Side chains at the interface of a nanobody and a DUF5666 protein

The starting design is a 124-residue nanobody that sits against the strands and adjoining loops of its target, a DUF5666 domain-containing protein from Stenotrophomonas. Every complex described here is a model, and every binding outcome is a prediction drawn from such models.

Target sequence: MLIVTLVTLLAACSQGPRGTYSDSAQLLRYTFEADGKASVSLLGQVQQARYVREGDTVTVHVPGSEGEPVAFTVNEDGSLQGPMGVRLEQMKP

Starting design: ELQLVESGGGLVQAGGSLTVSCAASGRTFSIALTGWSRQAPGKERELVAGIYGNGTTLYADSVKGRFTISRDNAKNTLYLQMNSLKPEDTAMYYCAAWTLITTSGGGPYLKYYWGQGTQVTVSG

Predicted structure:
Amino acid sequence: MLIVTLVTLLAACSQGPRGTYSDSAQLLRYTFEADGKASVSLLGQVQQARYVREGDTVTVHVPGSEGEPVAFTVNEDGSLQGPMGVRLEQMKP
Amino acid sequence: ELQLVESGGGLVQAGGSLTVSCAASGRTFSIALTGWSRQAPGKERELVAGIYGNGTTLYADSVKGRFTISRDNAKNTLYLQMNSLKPEDTAMYYCAAWTLITTSGGGPYLKYYWGQGTQVTVSG
């Protein structure tokens, strides 16, 4: 029995964003760590998340049945452009 | 299902003023961030002004001091007062909201909504 060989080309995560990115009010924050780990903080509520980077797109997903992944575009200056045109800039530790 | 409908766009002369409105209908009211984005032809969508659930506002640098975002919770309506308008403010203006949804299986989860937009054209 010949089974269709699924060639899943897992896009190698190029070096993803690292560190914490926030809006200018510092009320929406995304923190990116190694191994696809991330967290999102909104109004002080923190959720653990995962991310995948493909090219200039970083997609963040909070595990659960109802959440939608959030996609960011990495700008040339290193900032992230997200939904509603929200721009996140890297914070210094 | 949250629905957002913009109104109030139109043609205005440079230096003029205009108020755009966004009526929200539906059942969700755990809005974490709501606001206005704009997109001019050939340009990326830009967040113009926003209000977080705790009342904190933010503005794009290009509109600070000229635009004021406000919210009427009794009418579920978001407003953007635009003063001292310039030709570069010409764009389609979109209302949008990020909501927090909590279920028995977990949360909070982010879900966002946007309207169809209202055109603002500044001549001069």

Residues are numbered sequentially along each chain, not by an antibody scheme. The binder gathers Leu33, Ser37, Leu47, Ala96 and Trp98 around the target's Met84. In CDR2, Tyr52 hydrogen-bonds to target Asp23 and rests on target Leu27, Leu42 and Leu43. In CDR3, Pro108 makes a backbone hydrogen bond to target Gln47, Tyr109 lies on target Val62, and Tyr112 lies on target Pro83. Each mutant is made from and compared with the reference, meaning the best design so far.

If N54Q/A96L were the only difference from the starting design, would binding remain the same? No, it is predicted to decrease. In the reference, binder Asn54 grazes target Leu27 and Leu43, and binder Ala96 sits against target Met84. Leucine might crowd that methionine, but the mutant cannot be placed reliably on the target, and neither substitution can be blamed alone. The starting design remains the reference.

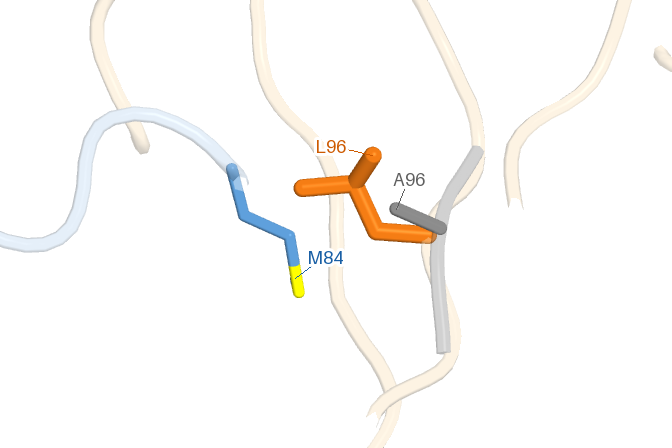
A96L beside target Met84, with the mutant laid onto the earlier design's pose, the old side chain in gray, the new one in orange and the target in blue. Only one of the repeated predictions is pictured each time, with dashes for its possible hydrogen bonds; some don't hold up in repeat predictions, and the text doesn't count them.

With Y52L, is binding to the target tightened or loosened? Loosened, according to the prediction, so tyrosine stays. Leucine is hydrophobic, but it has neither a hydroxyl to offer target Asp23 nor a broad ring to lay across target Leu27, Leu42 and Leu43. Those are plausible losses, although the mutant's pose is too uncertain to confirm them.

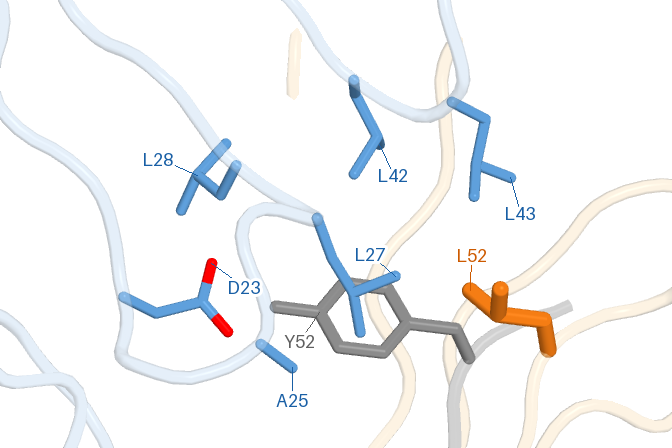
Y52L among target Asp23, Leu27, Leu42 and Leu43.

What consequence does P108F have for binding to the target? Predicted binding becomes much stronger. Proline offers only its backbone hydrogen bond to target Gln47. Phenylalanine keeps that bond and spreads its ring over target Val40, Gln45, Val46 and Gln47, probably burying strand surface that proline leaves uncovered. Elsewhere, binder Tyr52 now reaches target Leu28, and binder Trp98 reaches target Val70. This mutant becomes the reference.

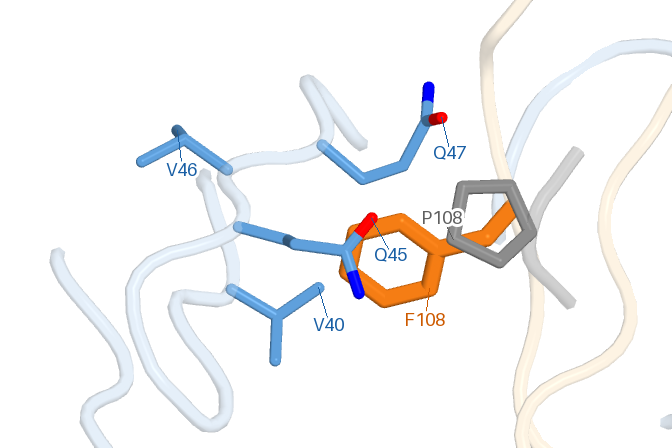
P108F beside target Val40, Gln45, Val46 and Gln47.

What happens to binding in the F108M/Y109N mutant? It is expected to fall sharply, and the pair is set aside. Binder Met108 keeps the backbone bond but lies against only Gln45 of the target. Binder Asn109 gains a hydrogen bond to target Ser65 while giving up the tyrosine's contacts with target Val62 and Glu66. CDR2 also loses touch with target Leu28 and, at Asn54, with target Leu43. One new polar bond seems poor compensation for two rings, though the cost cannot be divided between them.

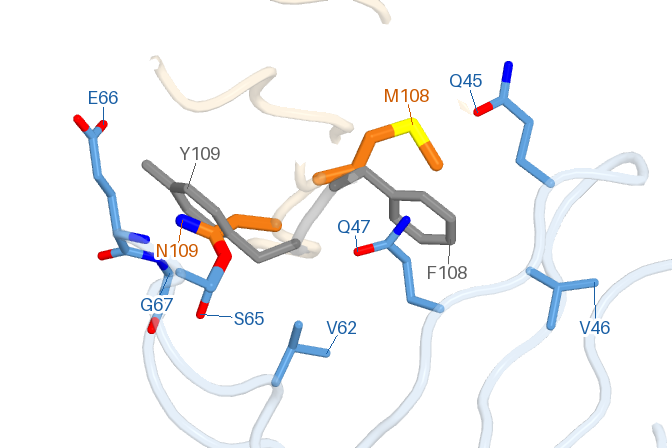
F108M/Y109N with target Gln45 to Gln47, Val62 and Ser65 to Gly67.

If G53S/L100R were the only difference from the reference, would binding remain the same? No, it is predicted to increase. Binder Leu100 only brushes target Leu42 and Gln45, whereas Arg100 rests on the leucine and hydrogen-bonds to the glutamine, a pairing that suits a long side chain with a polar tip. Binder Ser53, like the glycine, hardly meets target Leu43. Binder Trp98 gains target Tyr30, and binder Tyr52 loses target Leu28. The visible change is greater at position 100, but the gain belongs to the pair, and both substitutions are carried forward.

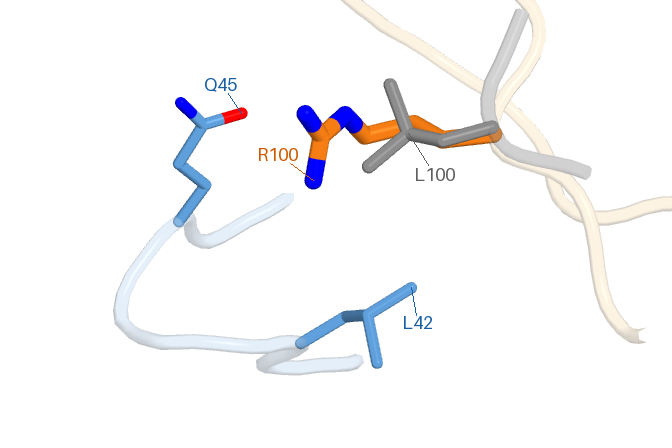
L100R beside target Leu42 and Gln45.

With Y52M, is binding tightened or loosened? Greatly loosened in the model, so the reference stands. Methionine keeps contact with target Leu27 but loses target Leu43 and the hydrogen bond to target Asp23. The disturbance extends to binder Trp98, which parts from target Tyr30, Val70 and Met84. This suggests that the tyrosine helps seat the binder beyond its own patch.

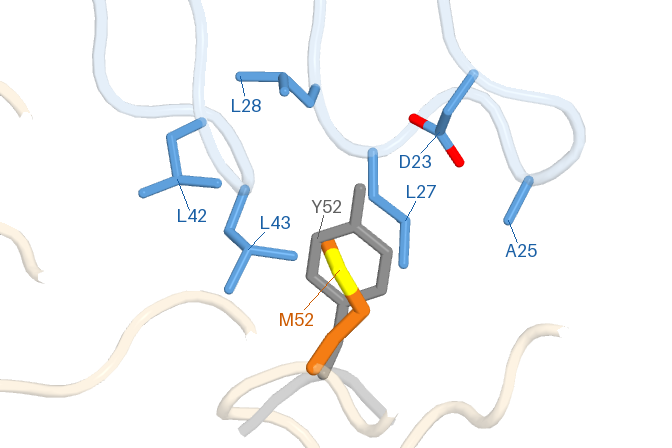
Y52M among target Asp23, Leu27, Leu42 and Leu43.

What consequence does Y109R have for binding? Essentially none is predicted. Arginine preserves the tyrosine's contacts with target Val62 and Gly67, no longer rests on target Glu66, and hydrogen-bonds to target Ser65. This target loop apparently accepts a long, charged side chain in place of a ring. With nothing gained, Tyr109 stays in the binder.

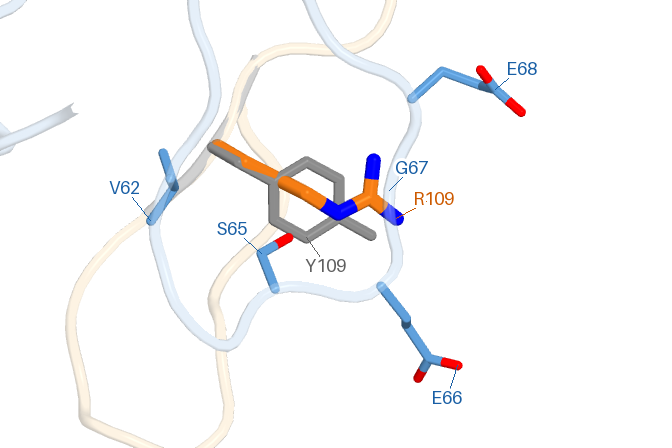
Y109R beside target Val62 and Ser65 to Glu68.

What happens to binding in the R100M mutant? It is expected to stay about level. Methionine lies against target Leu42 and Gln45 without the arginine's hydrogen bond. Neither that bond nor the positive charge therefore looks essential, and a long, flexible side chain that reaches both residues may be enough. The reference keeps Arg100.

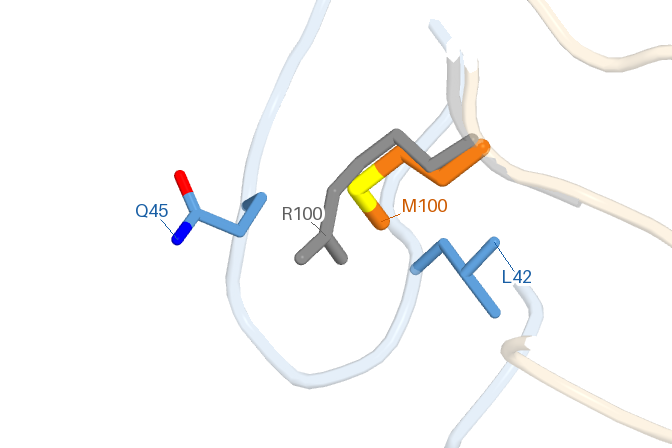
R100M beside target Leu42 and Gln45.

If N54W were the only difference from the reference, would binding remain the same? No, it is predicted to decrease steeply. Tryptophan keeps the asparagine's contact with target Leu43 and adds target Leu27. However, binder Tyr52 loses target Leu43, and binder Ala32 and Leu110 both lose target Leu42. The bulky ring seems to make its own contacts at the expense of others, even though its chemistry matches a leucine patch. Asn54 is retained.

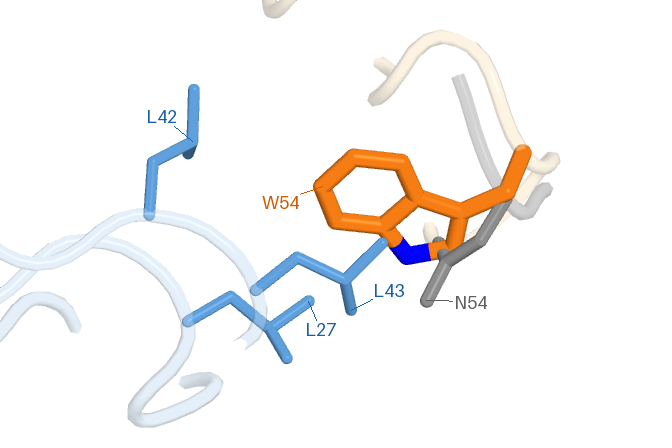
N54W among target Leu27, Leu42 and Leu43.

With F108Y, is binding tightened or loosened? Seemingly neither, as modeled. Tyrosine covers target Val40, Gln45 and Gln47, keeps the backbone bond to Gln47, and adds hydrogen bonds to the target backbone at Val40 and Gln45. Those bonds may only repay the cost of taking a hydroxyl out of water. Phe108 remains in the reference.

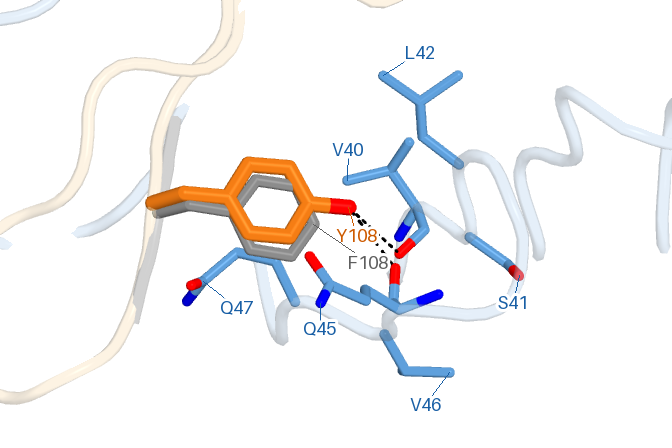
F108Y with target Val40 to Leu42 and Gln45 to Gln47.

What consequence does A96M/W98F have for binding? Little or none, by the prediction. Binder Met96 touches target Met84, as alanine does. Binder Phe98 keeps target Leu28 and Met84 but gives up target Tyr30, Val70 and Pro83. Small shifts elsewhere may balance this: binder Trp114 meets target Met84, and binder Phe108 takes over from Leu110 against target Leu42. Neither substitution is kept.

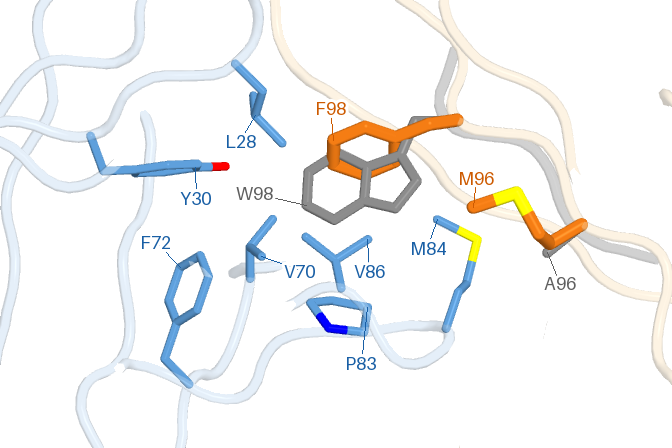
A96M/W98F among target Leu28, Tyr30, Val70, Pro83 and Met84.

What happens to binding in the Y112R mutant? It is expected to go down. The binder trades a ring on target Pro83 for a salt bridge to target Glu68. It gains contacts around target Met84, but binder Arg45 loses its backbone hydrogen bond to target Gln81, and binder Trp98 leaves target Tyr30. Aromatic rings stack well on proline, and a salt bridge competing with water is probably worth less here. Tyr112 stays.

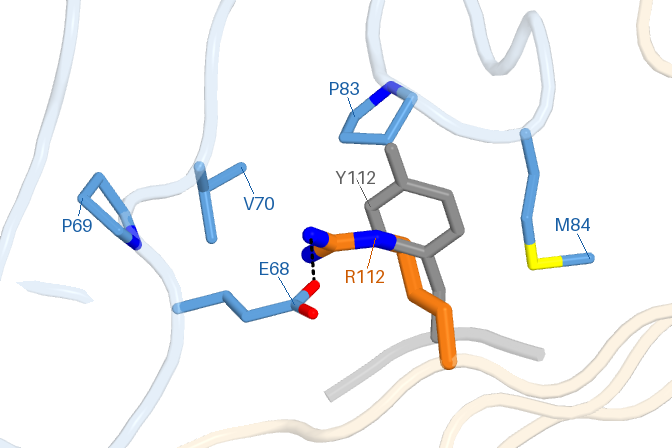
Y112R with target Glu68, Val70, Pro83 and Met84.

If W98I/F108S were the only difference from the reference, would binding remain the same? No, computed binding would decrease. Binder Ile98 holds on to target Met84 alone, while binder Ser108 retains only the backbone bond to target Gln47. New hydrogen bonds from binder Leu47 and Tyr52 to the target backbone do not make up the difference. Uncovering the strand beneath position 108 is a plausible cause, but the two substitutions are not separated, and both are dropped.

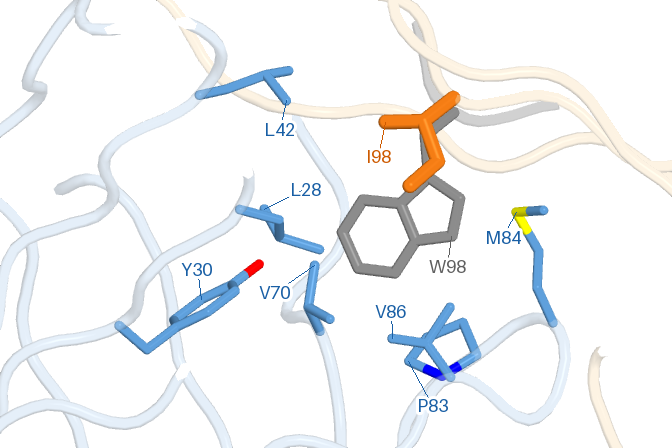
W98I among target Leu28, Tyr30, Val70, Pro83 and Met84.

With F108H, is binding tightened or loosened? Loosened, by the look of the model. Histidine preserves the backbone bond and the contacts with target Gln45 and Gln47, but misses target Val46, while binder Trp98 slips off target Val70. A smaller, more polar ring apparently covers this surface less well than phenylalanine or tyrosine does. The reference is unchanged.

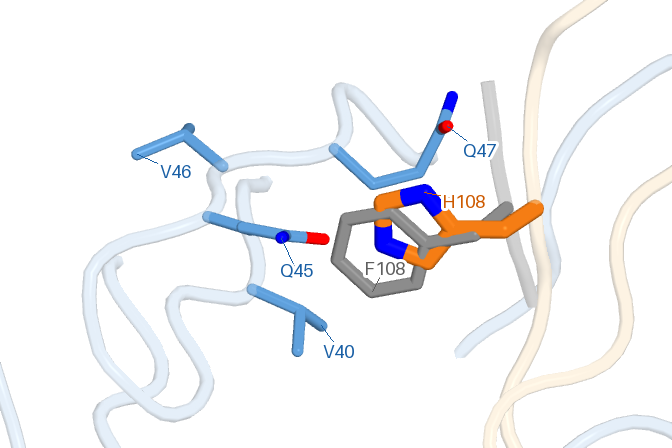
F108H beside target Val40, Gln45, Val46 and Gln47.

What consequence does W98F alone have for binding? None to speak of; predicted binding is about the same. Phenylalanine touches target Leu28 and Pro83 and lets go of target Tyr30, Val70 and Met84. Since this costs so little, the tryptophan's wide reach probably contributes less than it appears to. Trp98 stays in the reference.

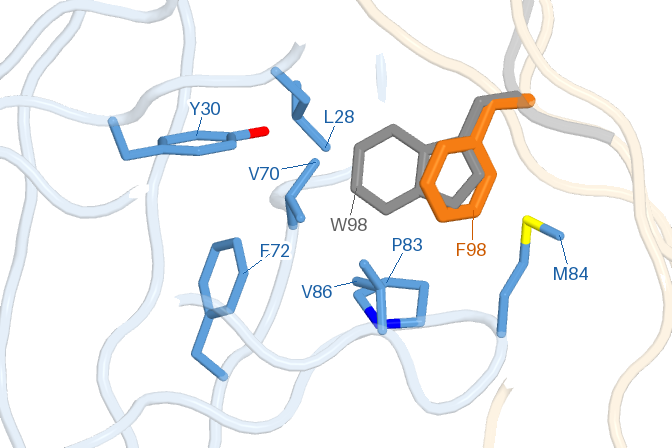
W98F among target Leu28, Tyr30, Val70, Pro83 and Met84.

What happens to binding in the W98Q mutant? It is expected to go up. Glutamine abandons all of the tryptophan's partners and leans on target Leu42 instead. Binder Leu47 gains a backbone-to-backbone hydrogen bond with target Met84, while binder Asn54 and Leu110 lose target Leu43 and Leu42, respectively. Removing the ring may let the framework settle better, but the same bond appears in Y112R and W98I/F108S, so the contacts do not fully explain the gain. This mutant becomes the reference.

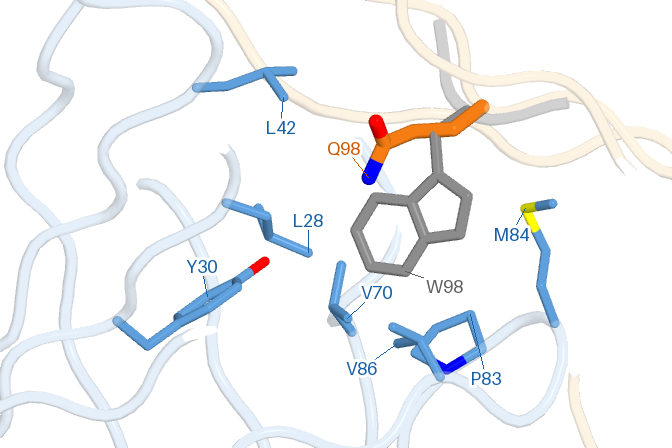
W98Q among target Leu28, Tyr30, Leu42, Pro83 and Met84.

If S53R/G107K were the only difference from the reference, would binding remain the same? Yes, it is predicted to remain about the same. Both original residues scarcely reach the target. Binder Arg53 now rests on target Leu43, and binder Lys107 lies along target Gln47 and Val62 and hydrogen-bonds to the backbone of target Pro63. The cost of holding two flexible, charged side chains in place may cancel these additions. The pair is not adopted.

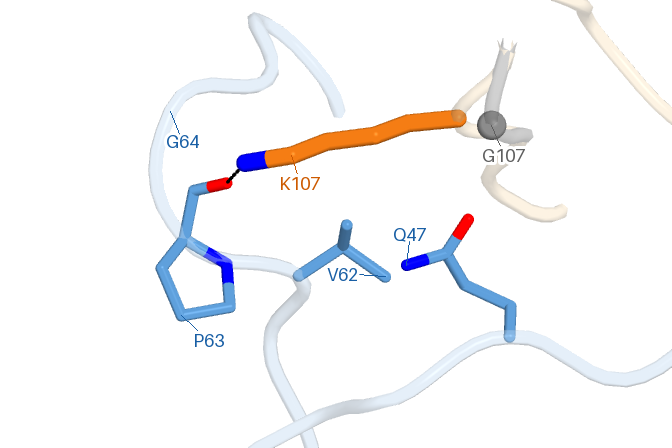
G107K beside target Gln47, Val62, Pro63 and Gly64.

With Q98Y, is binding tightened or loosened? Loosened, the prediction suggests. Tyrosine leaves target Leu42 for target Leu28, Pro83 and Met84 and hydrogen-bonds to target Tyr30. Binder Asn54 and Leu110 regain their leucine contacts, while binder Tyr112 loses target Met84. The arrangement resembles the one with tryptophan, hinting that a ring here makes local contacts at some cost to the overall fit. Gln98 is kept.

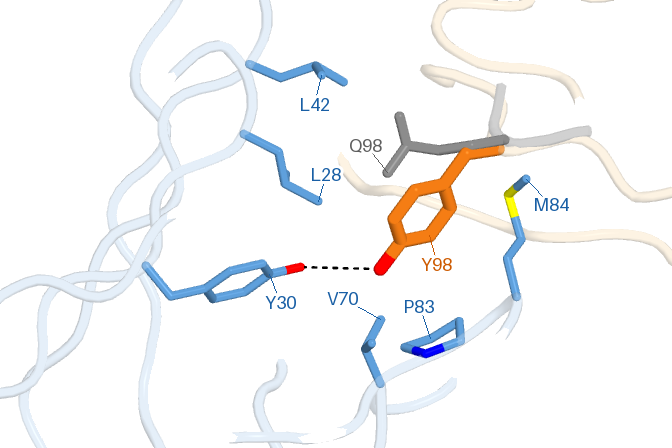
Q98Y among target Leu28, Tyr30, Leu42, Pro83 and Met84.

What consequence does Y52I/L110V have for binding? Predicted binding becomes much weaker, and the reference stands. Binder Ile52 touches only target Leu27, losing target Asp23 and Leu43. Binder Val110 settles on target Leu42, which the leucine merely skims. Binder Ala32 and Arg100 pick up target Leu43, but binder Thr56 and Gln98 lose their leucine contacts, and binder Leu47 loses its backbone bond to target Gly85. The earlier single substitutions make the missing tyrosine the likely cause, although L110V may contribute.

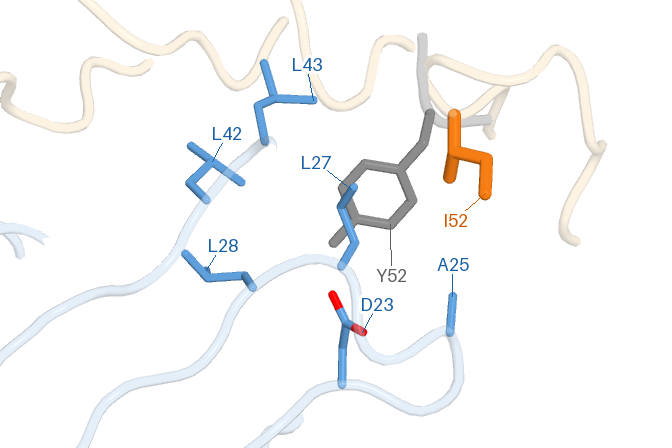
Y52I among target Asp23, Leu27, Leu42 and Leu43.

The best design overall carries G53S/W98Q/L100R/P108F. It is predicted to bind far better than the starting design, and its interface is modeled with confidence.

Final design: ELQLVESGGGLVQAGGSLTVSCAASGRTFSIALTGWSRQAPGKERELVAGIYSNGTTLYADSVKGRFTISRDNAKNTLYLQMNSLKPEDTAMYYCAAQTRITTSGGGFYLKYYWGQGTQVTVSG

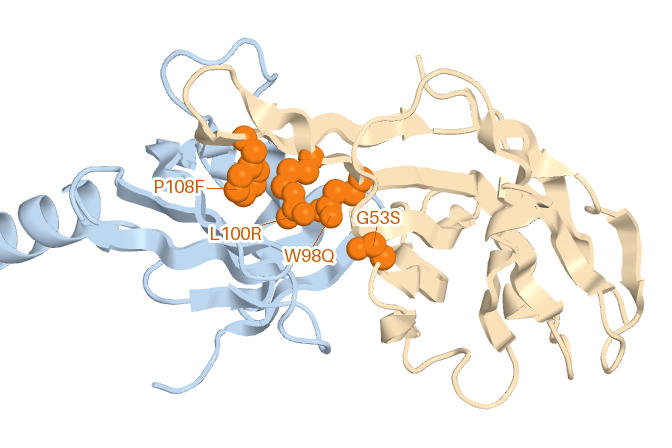
The whole final complex, with the target in pale blue, the binder in pale orange and the side chains that differ from the start as orange spheres.

What, then, does this target want from a binder? The predictions favor aromatic side chains at three binder positions. Position 52 calls for tyrosine, which joins a hydrogen bond to target Asp23 with cover for target Leu27 and Leu43. Position 108 calls for phenylalanine or tyrosine, lying across target Val40 and Gln45 to Gln47. At position 112, tyrosine on target Pro83 does better than an arginine salt bridge. Alongside these, the models place binder Leu33, Ser37, Leu47 and Ala96 around target Met84, with hydrogen bonds to the backbone of that loop.

At binder position 98 the predictions prefer glutamine to an aromatic ring. They accept a long side chain, arginine or methionine, at 100, with serine at 53, and either tyrosine or arginine at 109. They argue against aliphatic replacements at 52, tryptophan at 54, and proline or histidine at 108. Added contacts alone are a poor guide to predicted binding here, so each substitution is best judged together with what it does to the rest of the interface.